This nanobody has to hold a surface that is mostly helical and chemically mixed. Leucines and alanines offer grease for packing, while arginines, lysines and glutamates sit close by and punish a misplaced charge. The problem is to cover the greasy patches without burying a polar group or setting like charges against each other. The target is a DUF3813 domain-containing protein, possibly one domain of it. No experiment stands behind these notes: the structures and the binding effects are all computational predictions.

Target sequence: MGNMLYQEAREAVARAELLALAAETDIQREAVQKEIQRAKNALNSAFHNSSMAEQEQLGHMQTQLQNITSMGQFE

Starting nanobody sequence: QVQLVESGGGLAQAGGSLRLSCAASGRLDSDYIDAWFRQPPGKEREFVAAGKLSKGITYYADSVKGRFTISRDNAKNTVYLQMNSLKPEDTAVYYCAALQQNPKNEGEYDLYWGQGTQVTVSS

This is the structural model for those sequences.
Amino acid sequence: MGNMLYQEAREAVARAELLALAAETDIQREAVQKEIQRAKNALNSAFHNSSMAEQEQLGHMQTQLQNITSMGQFE
Amino acid sequence: QVQLVESGGGLAQAGGSLRLSCAASGRLDSDYIDAWFRQPPGKEREFVAAGKLSKGITYYADSVKGRFTISRDNAKNTVYLQMNSLKPEDTAVYYCAALQQNPKNEGEYDLYWGQGTQVTVSS
């Protein structure tokens, strides 16, 4: 159960990271903001349904997402 | 649906080189980003390289800058990761990934993964 939400969070963070790296247009930058929010929501859901060990890994992903946000001036 | 298959992994000596390949099929005629990630033993998956290669735009993790190069052969629909000056800390399962824009909705993207290929670098 927690593994499924954990994997969804991993996917969402990876998608946000790749899109933020390559975004060039206003539409793409808006898509980055949407994907960052999706990743935040997925991390929150996974966190509430995970073991202590899984929560440590989710914390690392939260840091990755924060780095993405600061790189591209995203909210 | 996009399918990605990695090859070229294996055993290398420190200071050596390897080239990974990622053959793609089923790509849509829309915007996309090619990428490589890796998962070292006992650690979380981490970003290695990405590119909007049709435009010559590339990005690298600090740990691989100057040593690794992402490129693409459009005729073969194959993405490469050239890994030079290999170090033991480069040991990992390497995954290719593609972020493909949905052609019917510019704001929608799908992420595809390969199966992974093992790279082992001995000292």

Residues are counted straight along each chain, so the nanobody numbers are not a standard antibody scheme.

In the starting model, the binder's Leu99 and Tyr109 in CDR3 cover the target's Leu18 and Leu19, with Leu99 touching both and Tyr109 touching Leu19. Leu111, also in CDR3, lies against Ala14 and Arg15. From CDR1, Ile33 meets Ala22 and Ala35 meets Leu18. In CDR2, Lys52 and Lys55 form salt bridges with the target's Glu24, and Tyr59 packs on Leu21 and hydrogen-bonds to its backbone. Framework residues Phe37, Glu44, Phe47 and Trp113 add further contacts. Arg45 sits uncomfortably near the target's Arg10, positive beside positive.

## Variant 1: Leu99Asn

The edit replaces a CDR3 leucine with asparagine. Swapping in Leu99Asn is predicted to leave the nanobody a much weaker binder of the target. In the working design, here still the starting one, Leu99 packs on the target's Leu18 and Leu19. The model finds no placement for Asn99 that it can trust. A likely reason is polarity: an amide is a poor partner for two leucines. The working design stays unchanged.

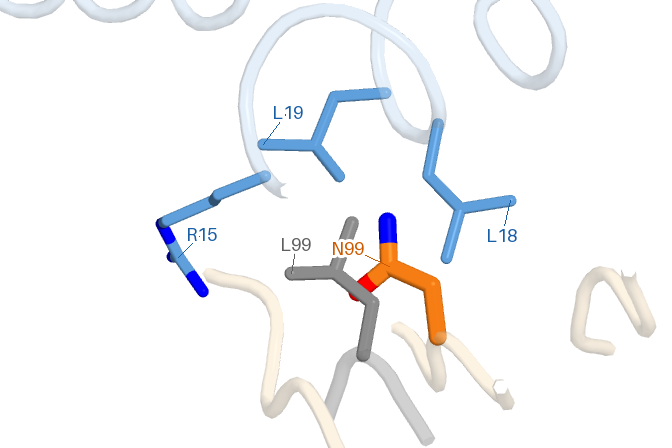
Leu99Asn in close-up, with the old side chain gray, the new one orange and the target's Arg15, Leu18 and Leu19 blue. Here and below, any dashes link polar atoms that lie close in one sampled model; a bond that most other predictions lack is treated as absent in the text.

## Variant 2: Tyr32Pro, Lys52Ile, Lys55Arg, Ile57Lys

Four edits arrive together, Tyr32Pro in CDR1 and the other three in CDR2. So, this variant versus the working design: the variant is predicted to bind tighter. Position 32 has no steady contact with the target before or after. Lys52 gives up its salt bridge with Glu24, and Ile52 packs on the target's Ala22 instead. Arg55 keeps the salt bridge that Lys55 had. Ile57 hardly reaches Glu24, whereas Lys57 packs on it and forms a salt bridge.

The new contacts suit their neighbors, grease on alanine and positive charge on glutamate, but nothing here separates the four edits, so none can claim the gain. All four carry forward into the working design.

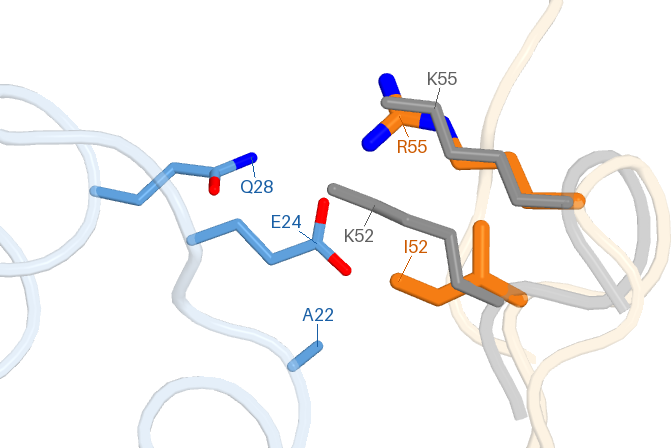
Lys52Ile and Lys55Arg in close-up, with the target's Ala22, Glu24 and Gln28.

## Variant 3: Ile33Ala

This edit trims a CDR1 isoleucine to alanine. Flagging Ile33Ala: probably looser than the working design, by prediction. Ile33 packs on the target's Leu18 and Ala22. Ala33 has only a marginal contact with Ala22, and elsewhere the binder's Phe47 loses its packing on Glu17. The shorter side chain probably leaves too little greasy surface to cover the leucine. Ile33 is kept.

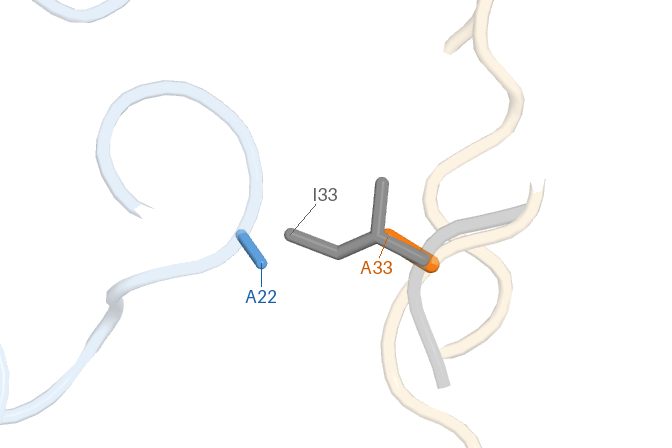
Ile33Ala in close-up, with the old binder laid onto the new pose and the target's Ala22 drawn.

## Variant 4: Asp29Ser

Here a CDR1 aspartate becomes serine, which removes a negative charge. Swapping in Asp29Ser is predicted to leave an about equally good binder of the target. Neither Asp29 nor Ser29 makes a steady contact with the target, which fits the lack of a clear change. The edit is not carried forward, and Asp29 stays.

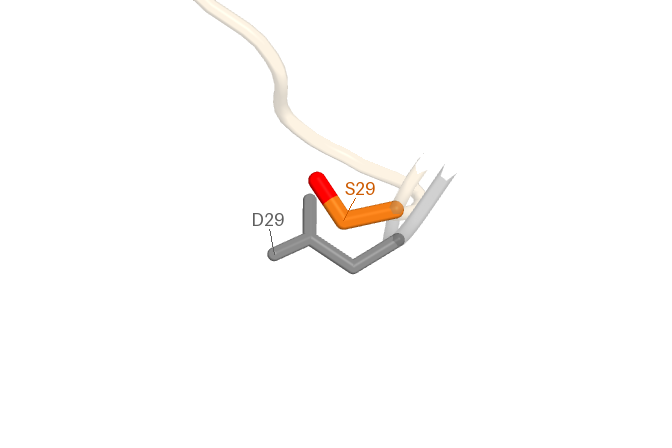
Asp29Ser in close-up, with no target residue close enough to be drawn.

## Variant 5: Ile52Asn, Leu53Phe, Leu99Arg, Glu106Pro

Two edits fall in CDR2, Ile52Asn and Leu53Phe, and two in CDR3, Leu99Arg and Glu106Pro. So, the four-edit variant versus the working design: the variant is predicted to bind much weaker. In the working design, Ile52 packs on the target's Ala22, Leu99 on Arg15, Leu18 and Leu19, and Glu106 on Ile27, while Leu53 touches nothing steadily. None of the four new side chains gets a position the model trusts.

Leu99Arg looks suspect, since it brings a positive charge toward Arg15, but the set cannot assign blame. All four edits are dropped.

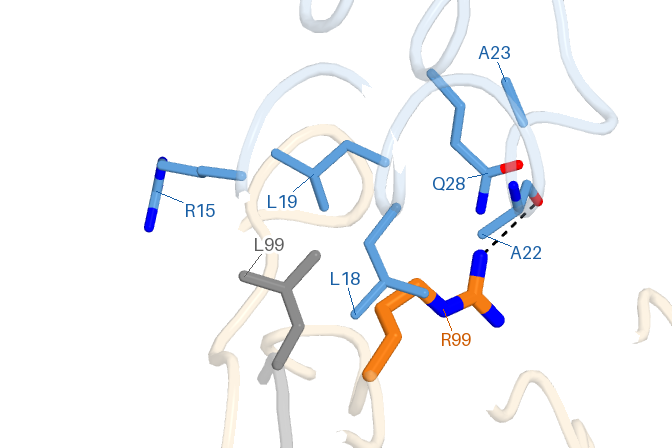
Leu99Arg, one of the four edits, in close-up with the target's Arg15, Leu18, Leu19, Ala22, Ala23 and Gln28.

## Variant 6: Leu111Ser

The edit turns a CDR3 leucine into a small, polar serine. Flagging Leu111Ser: probably tighter than the working design, by prediction. Leu111 packs on the target's Ala14 and Arg15. Ser111 lets Ala14 go but still packs on Arg15 and adds a hydrogen bond to it. Around it, the binder's Phe37 gains packing on Ala14 and Arg45 packs on Arg10.

There are losses too: Ile33 no longer packs firmly on Ala22, Arg55 loses its salt bridge with Glu24, and Tyr59 loses its hydrogen bond to the backbone of Leu21. A small polar group probably suits the charged arginine better than leucine does. Ser111 joins the working design.

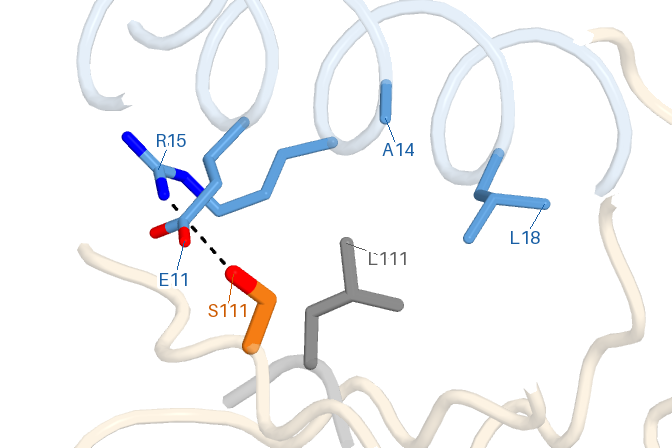
Leu111Ser in close-up, with the target's Glu11, Ala14, Arg15 and Leu18.

## Variant 7: Ala35Pro

In CDR1, alanine 35 becomes proline. Swapping in Ala35Pro is predicted to leave the nanobody a much weaker binder of the target. Yet Ala35 packs on the target's Leu18, and Pro35 does the same. The listed contacts therefore do not explain the size of the loss. Ala35 remains in place.

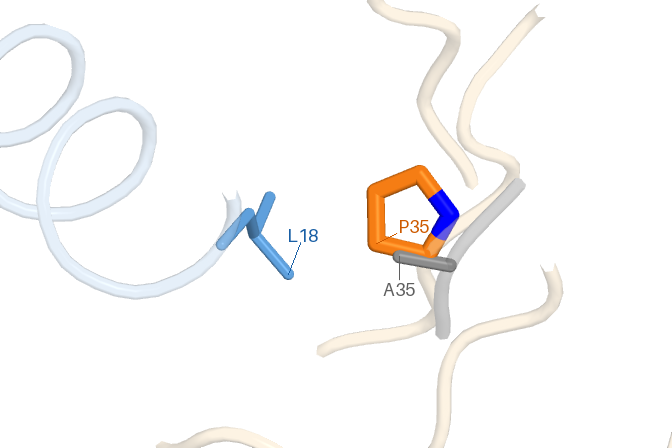
Ala35Pro in close-up, with the target's Leu18.

## Variant 8: Ile33Asn, Tyr59Met, Leu99Phe, Ser111Val

This variant makes one edit in CDR1 (Ile33Asn), one in CDR2 (Tyr59Met) and two in CDR3 (Leu99Phe and Ser111Val). So, the variant versus the working design: it is predicted to bind much weaker. Before the edits, Ile33 lightly touches the target's Leu18, Leu19 and Ala22, Tyr59 packs on Leu21, Leu99 packs on Arg15, Leu18 and Leu19, and Ser111 hydrogen-bonds to Arg15 and packs on it. Afterward, the model cannot settle any of the four replacements.

Several contact positions change at once, so the damage cannot be traced to one of them. The working design keeps its original residues at all four.

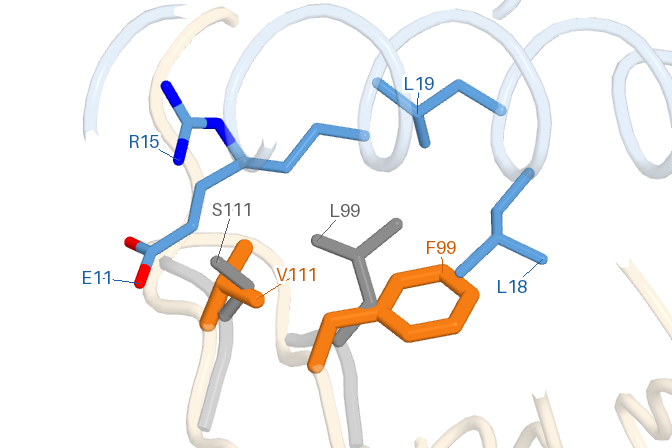
Leu99Phe and Ser111Val in close-up, with the variant laid onto the earlier design's pose and the target's Glu11, Arg15, Leu18 and Leu19 drawn.

## Variant 9: Ile33Val

The edit shortens the CDR1 isoleucine by a single carbon. Flagging Ile33Val: probably much looser than the working design, by prediction. Ile33 has only light contact with the target's Leu18, Leu19 and Ala22, and Val33 has no steady contact at all. The reduced reach probably matters, as it may for alanine here, though so large a penalty for one carbon is more than these faint contacts explain. Ile33 stays.

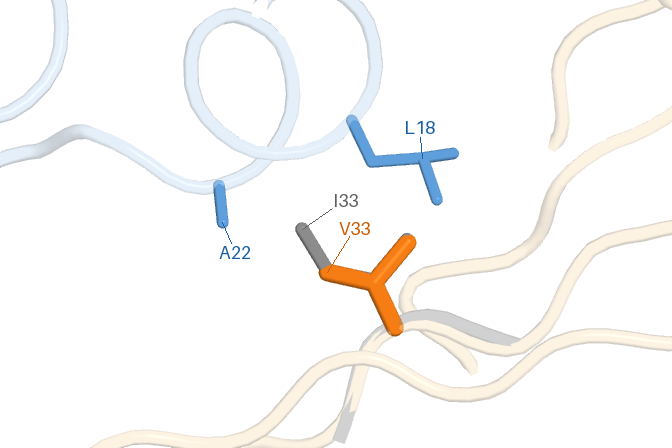
Ile33Val in close-up, with the old binder laid onto the new pose and the target's Leu18 and Ala22 drawn.

## Variant 10: Leu99Arg

Arginine now replaces the CDR3 leucine on its own. Swapping in Leu99Arg is predicted to leave the nanobody a much weaker binder of the target. Leu99 packs on the target's Arg15, Leu18 and Leu19, while Arg99 has no position the model trusts. The inference is simple: a positive charge is unwelcome beside Arg15 and gains little from two leucines. This variant shows that the edit is harmful by itself in the current background. Leu99 is retained.

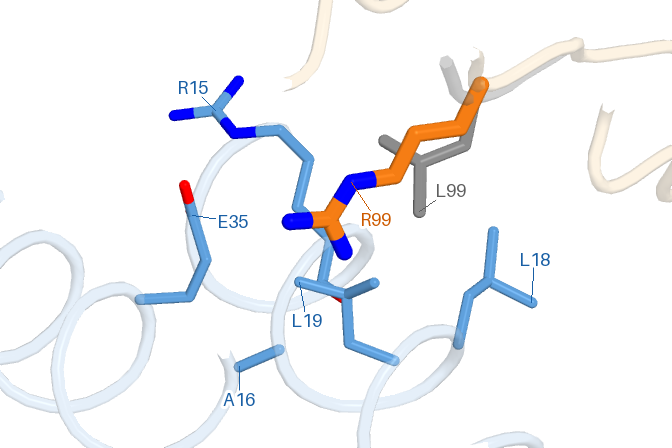
Leu99Arg in close-up, with the variant laid onto the earlier design's pose and the target's Arg15, Ala16, Leu18, Leu19 and Glu35 drawn.

## Variant 11: Ser111Asn

This edit keeps position 111 in CDR3 polar but makes the side chain larger. So, the Ser111Asn variant versus the working design: the variant is predicted to bind much weaker. Ser111 hydrogen-bonds to the target's Arg15 and packs on it. Asn111 still packs on Arg15, but its hydrogen bonds go to Glu11, including that residue's backbone.

Elsewhere, Arg55 regains a salt bridge with Glu24 and Trp113 a hydrogen bond to Glu11, while Arg45 loses its packing on Arg10. On paper the exchange looks favorable, so the contacts do not account for the result. Ser111 stays.

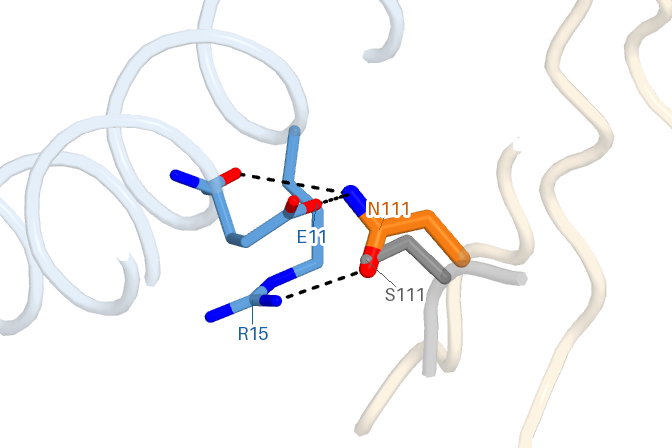
Ser111Asn in close-up, with the target's Glu11 and Arg15.

## Variant 12: Leu99Phe

A bulkier, aromatic side chain takes the place of leucine in CDR3. Flagging Leu99Phe: probably much looser than the working design, by prediction. Phe99 keeps the packing on the target's Arg15 and Leu18 but loses Leu19, and the binder's Ser111 no longer packs on Arg15. The larger ring probably fits this spot less well than leucine, so being greasy is not enough. Leu99 holds its place.

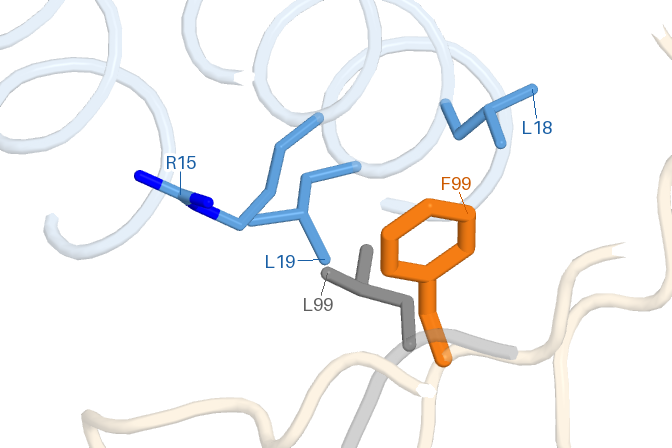
Leu99Phe in close-up, with the target's Arg15, Leu18 and Leu19.

## Variant 13: Ala35Val

Alanine 35 in CDR1 becomes valine, a modest increase in bulk. Swapping in Ala35Val is predicted to leave the nanobody a much weaker binder of the target. Ala35 packs on the target's Leu18, whereas Val35 has no dependable placement. Both valine and proline are larger than alanine, so crowding is a reasonable inference for this position. Ala35 is kept.

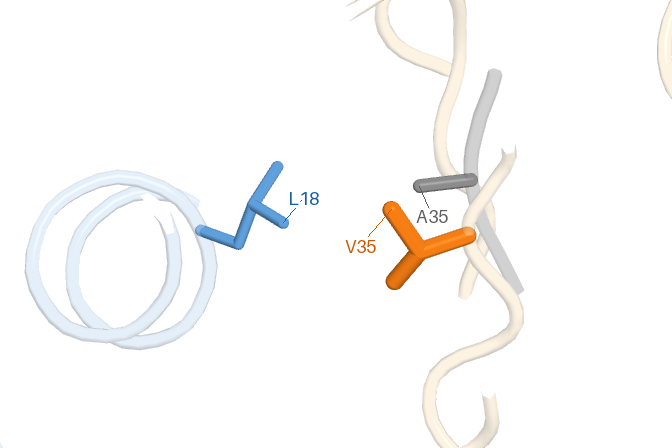
Ala35Val in close-up, with the target's Leu18.

## Variant 14: Tyr109Asp

The edit exchanges an aromatic CDR3 residue for a negatively charged one. So, the Tyr109Asp variant versus the working design: the variant is predicted to bind weaker. Tyr109 packs on the target's Leu19 and Ala31. Asp109 loses both and sits near Glu35, a clash of like charges that probably contributes. Packing also disappears at the binder's Phe47 on Glu17, Ile52 on Ala22 and Ser111 on Arg15. Tyr109 stays.

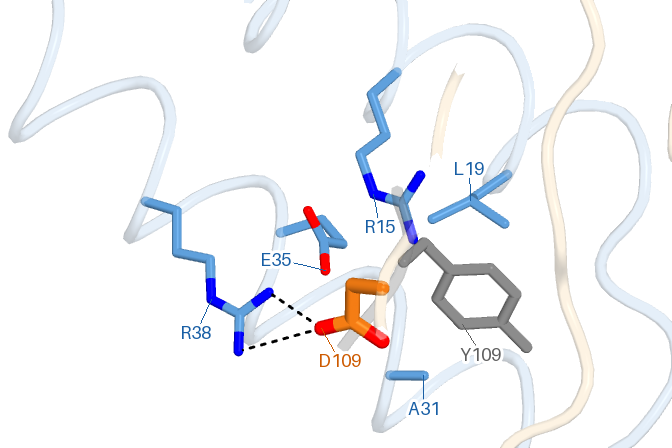
Tyr109Asp in close-up, with the target's Arg15, Leu19, Ala31, Glu35 and Arg38.

## Variant 15: Tyr109Trp

The same CDR3 position now exchanges one aromatic for another. Flagging Tyr109Trp: probably indistinguishable from the working design, by prediction. Trp109 keeps the packing on the target's Leu19 but loses Ala31. Keeping an aromatic surface against the leucine probably compensates for that loss. The edit is not carried forward, so Tyr109 remains.

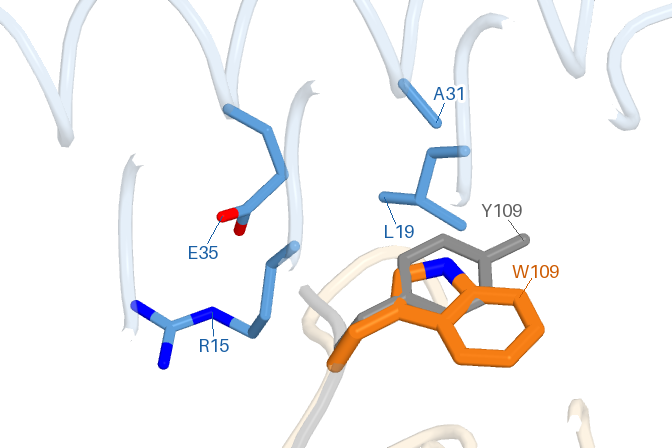
Tyr109Trp in close-up, with the target's Arg15, Leu19, Ala31 and Glu35.

## Variant 16: Asp34Leu

In CDR1, a charged aspartate gives way to a greasy leucine. Swapping in Asp34Leu is predicted to leave the nanobody a stronger binder of the target. Neither Asp34 nor Leu34 makes a steady contact with the target, so the interface offers no direct explanation. Any effect would have to be indirect, and the model does not show what it is. Leu34 enters the working design.

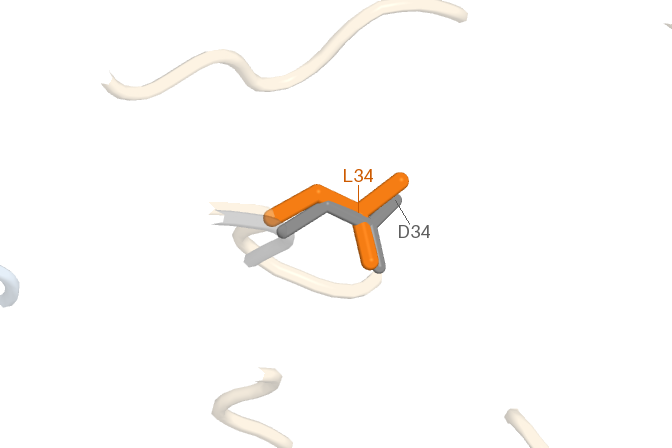
Asp34Leu in close-up, with no target residue close enough to be drawn.

## Variant 17: Tyr59Asp

This edit puts a negative charge in place of a CDR2 tyrosine. So, the Tyr59Asp variant versus the working design: the variant is predicted to bind much weaker. Tyr59 packs on the target's Leu21, while Asp59 finds no reliable position. A small charged group is probably a poor substitute for an aromatic ring against leucine. Tyr59 stays.

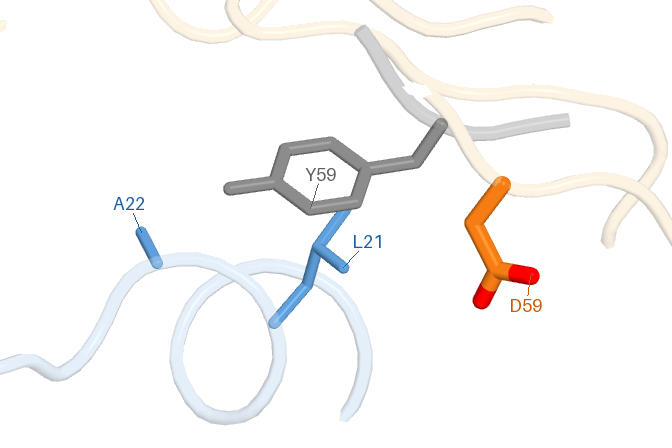
Tyr59Asp in close-up, with the target's Leu21 and Ala22.

## The resulting design

The best design overall is the one reached with Asp34Leu. It carries six changes from the start: Tyr32Pro, Asp34Leu, Lys52Ile, Lys55Arg, Ile57Lys and Leu111Ser. It is predicted to bind far better than the starting nanobody, and confidence in its modeled interface is moderate.

Final nanobody sequence: QVQLVESGGGLAQAGGSLRLSCAASGRLDSDPILAWFRQPPGKEREFVAAGILSRGKTYYADSVKGRFTISRDNAKNTVYLQMNSLKPEDTAVYYCAALQQNPKNEGEYDSYWGQGTQVTVSS

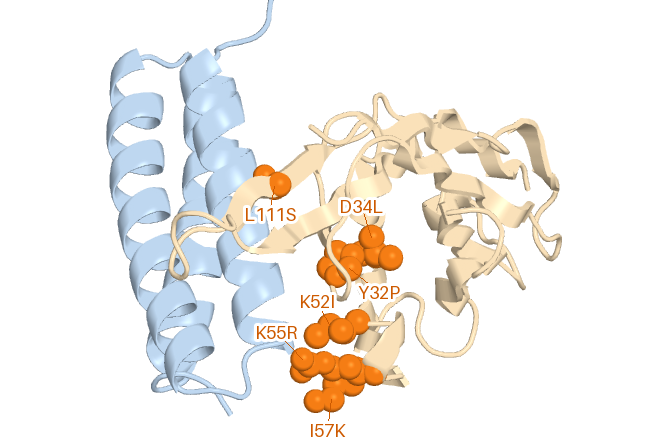
The whole final complex, with the target pale blue, the binder pale orange and the side chains that differ from the start shown as orange spheres.

## What this target wants from a binder

The predictions favor a greasy center with carefully placed polar contacts around it. Leu99 is central, covering the target's Leu18 and Leu19 beside Arg15. Asparagine, arginine and phenylalanine each fare far worse there alone, so the position seems to need leucine's size as well as its grease. Ile33 should keep its full length, and Ala35 should stay small against Leu18.

Position 109 favors an aromatic: tyrosine and tryptophan are about equal, and aspartate is worse. Tyr59 belongs against Leu21, where aspartate does badly. Methionine there was tried only alongside other edits, so its own effect is unknown.

At 111, next to Arg15, serine is preferred to leucine and asparagine, which points to a side chain both small and polar. In CDR2, Lys57 offers Glu24 a positive partner, but its value is not separated from that of the three edits that came with it. Leu34 helps for reasons the contacts do not show.

The things to avoid are polar or charged groups against the leucines, a positive charge at 99 near Arg15, a negative one at 109 near Glu35, and added bulk at 35. Extra hydrogen bonds are no guarantee either, as asparagine at 111 shows.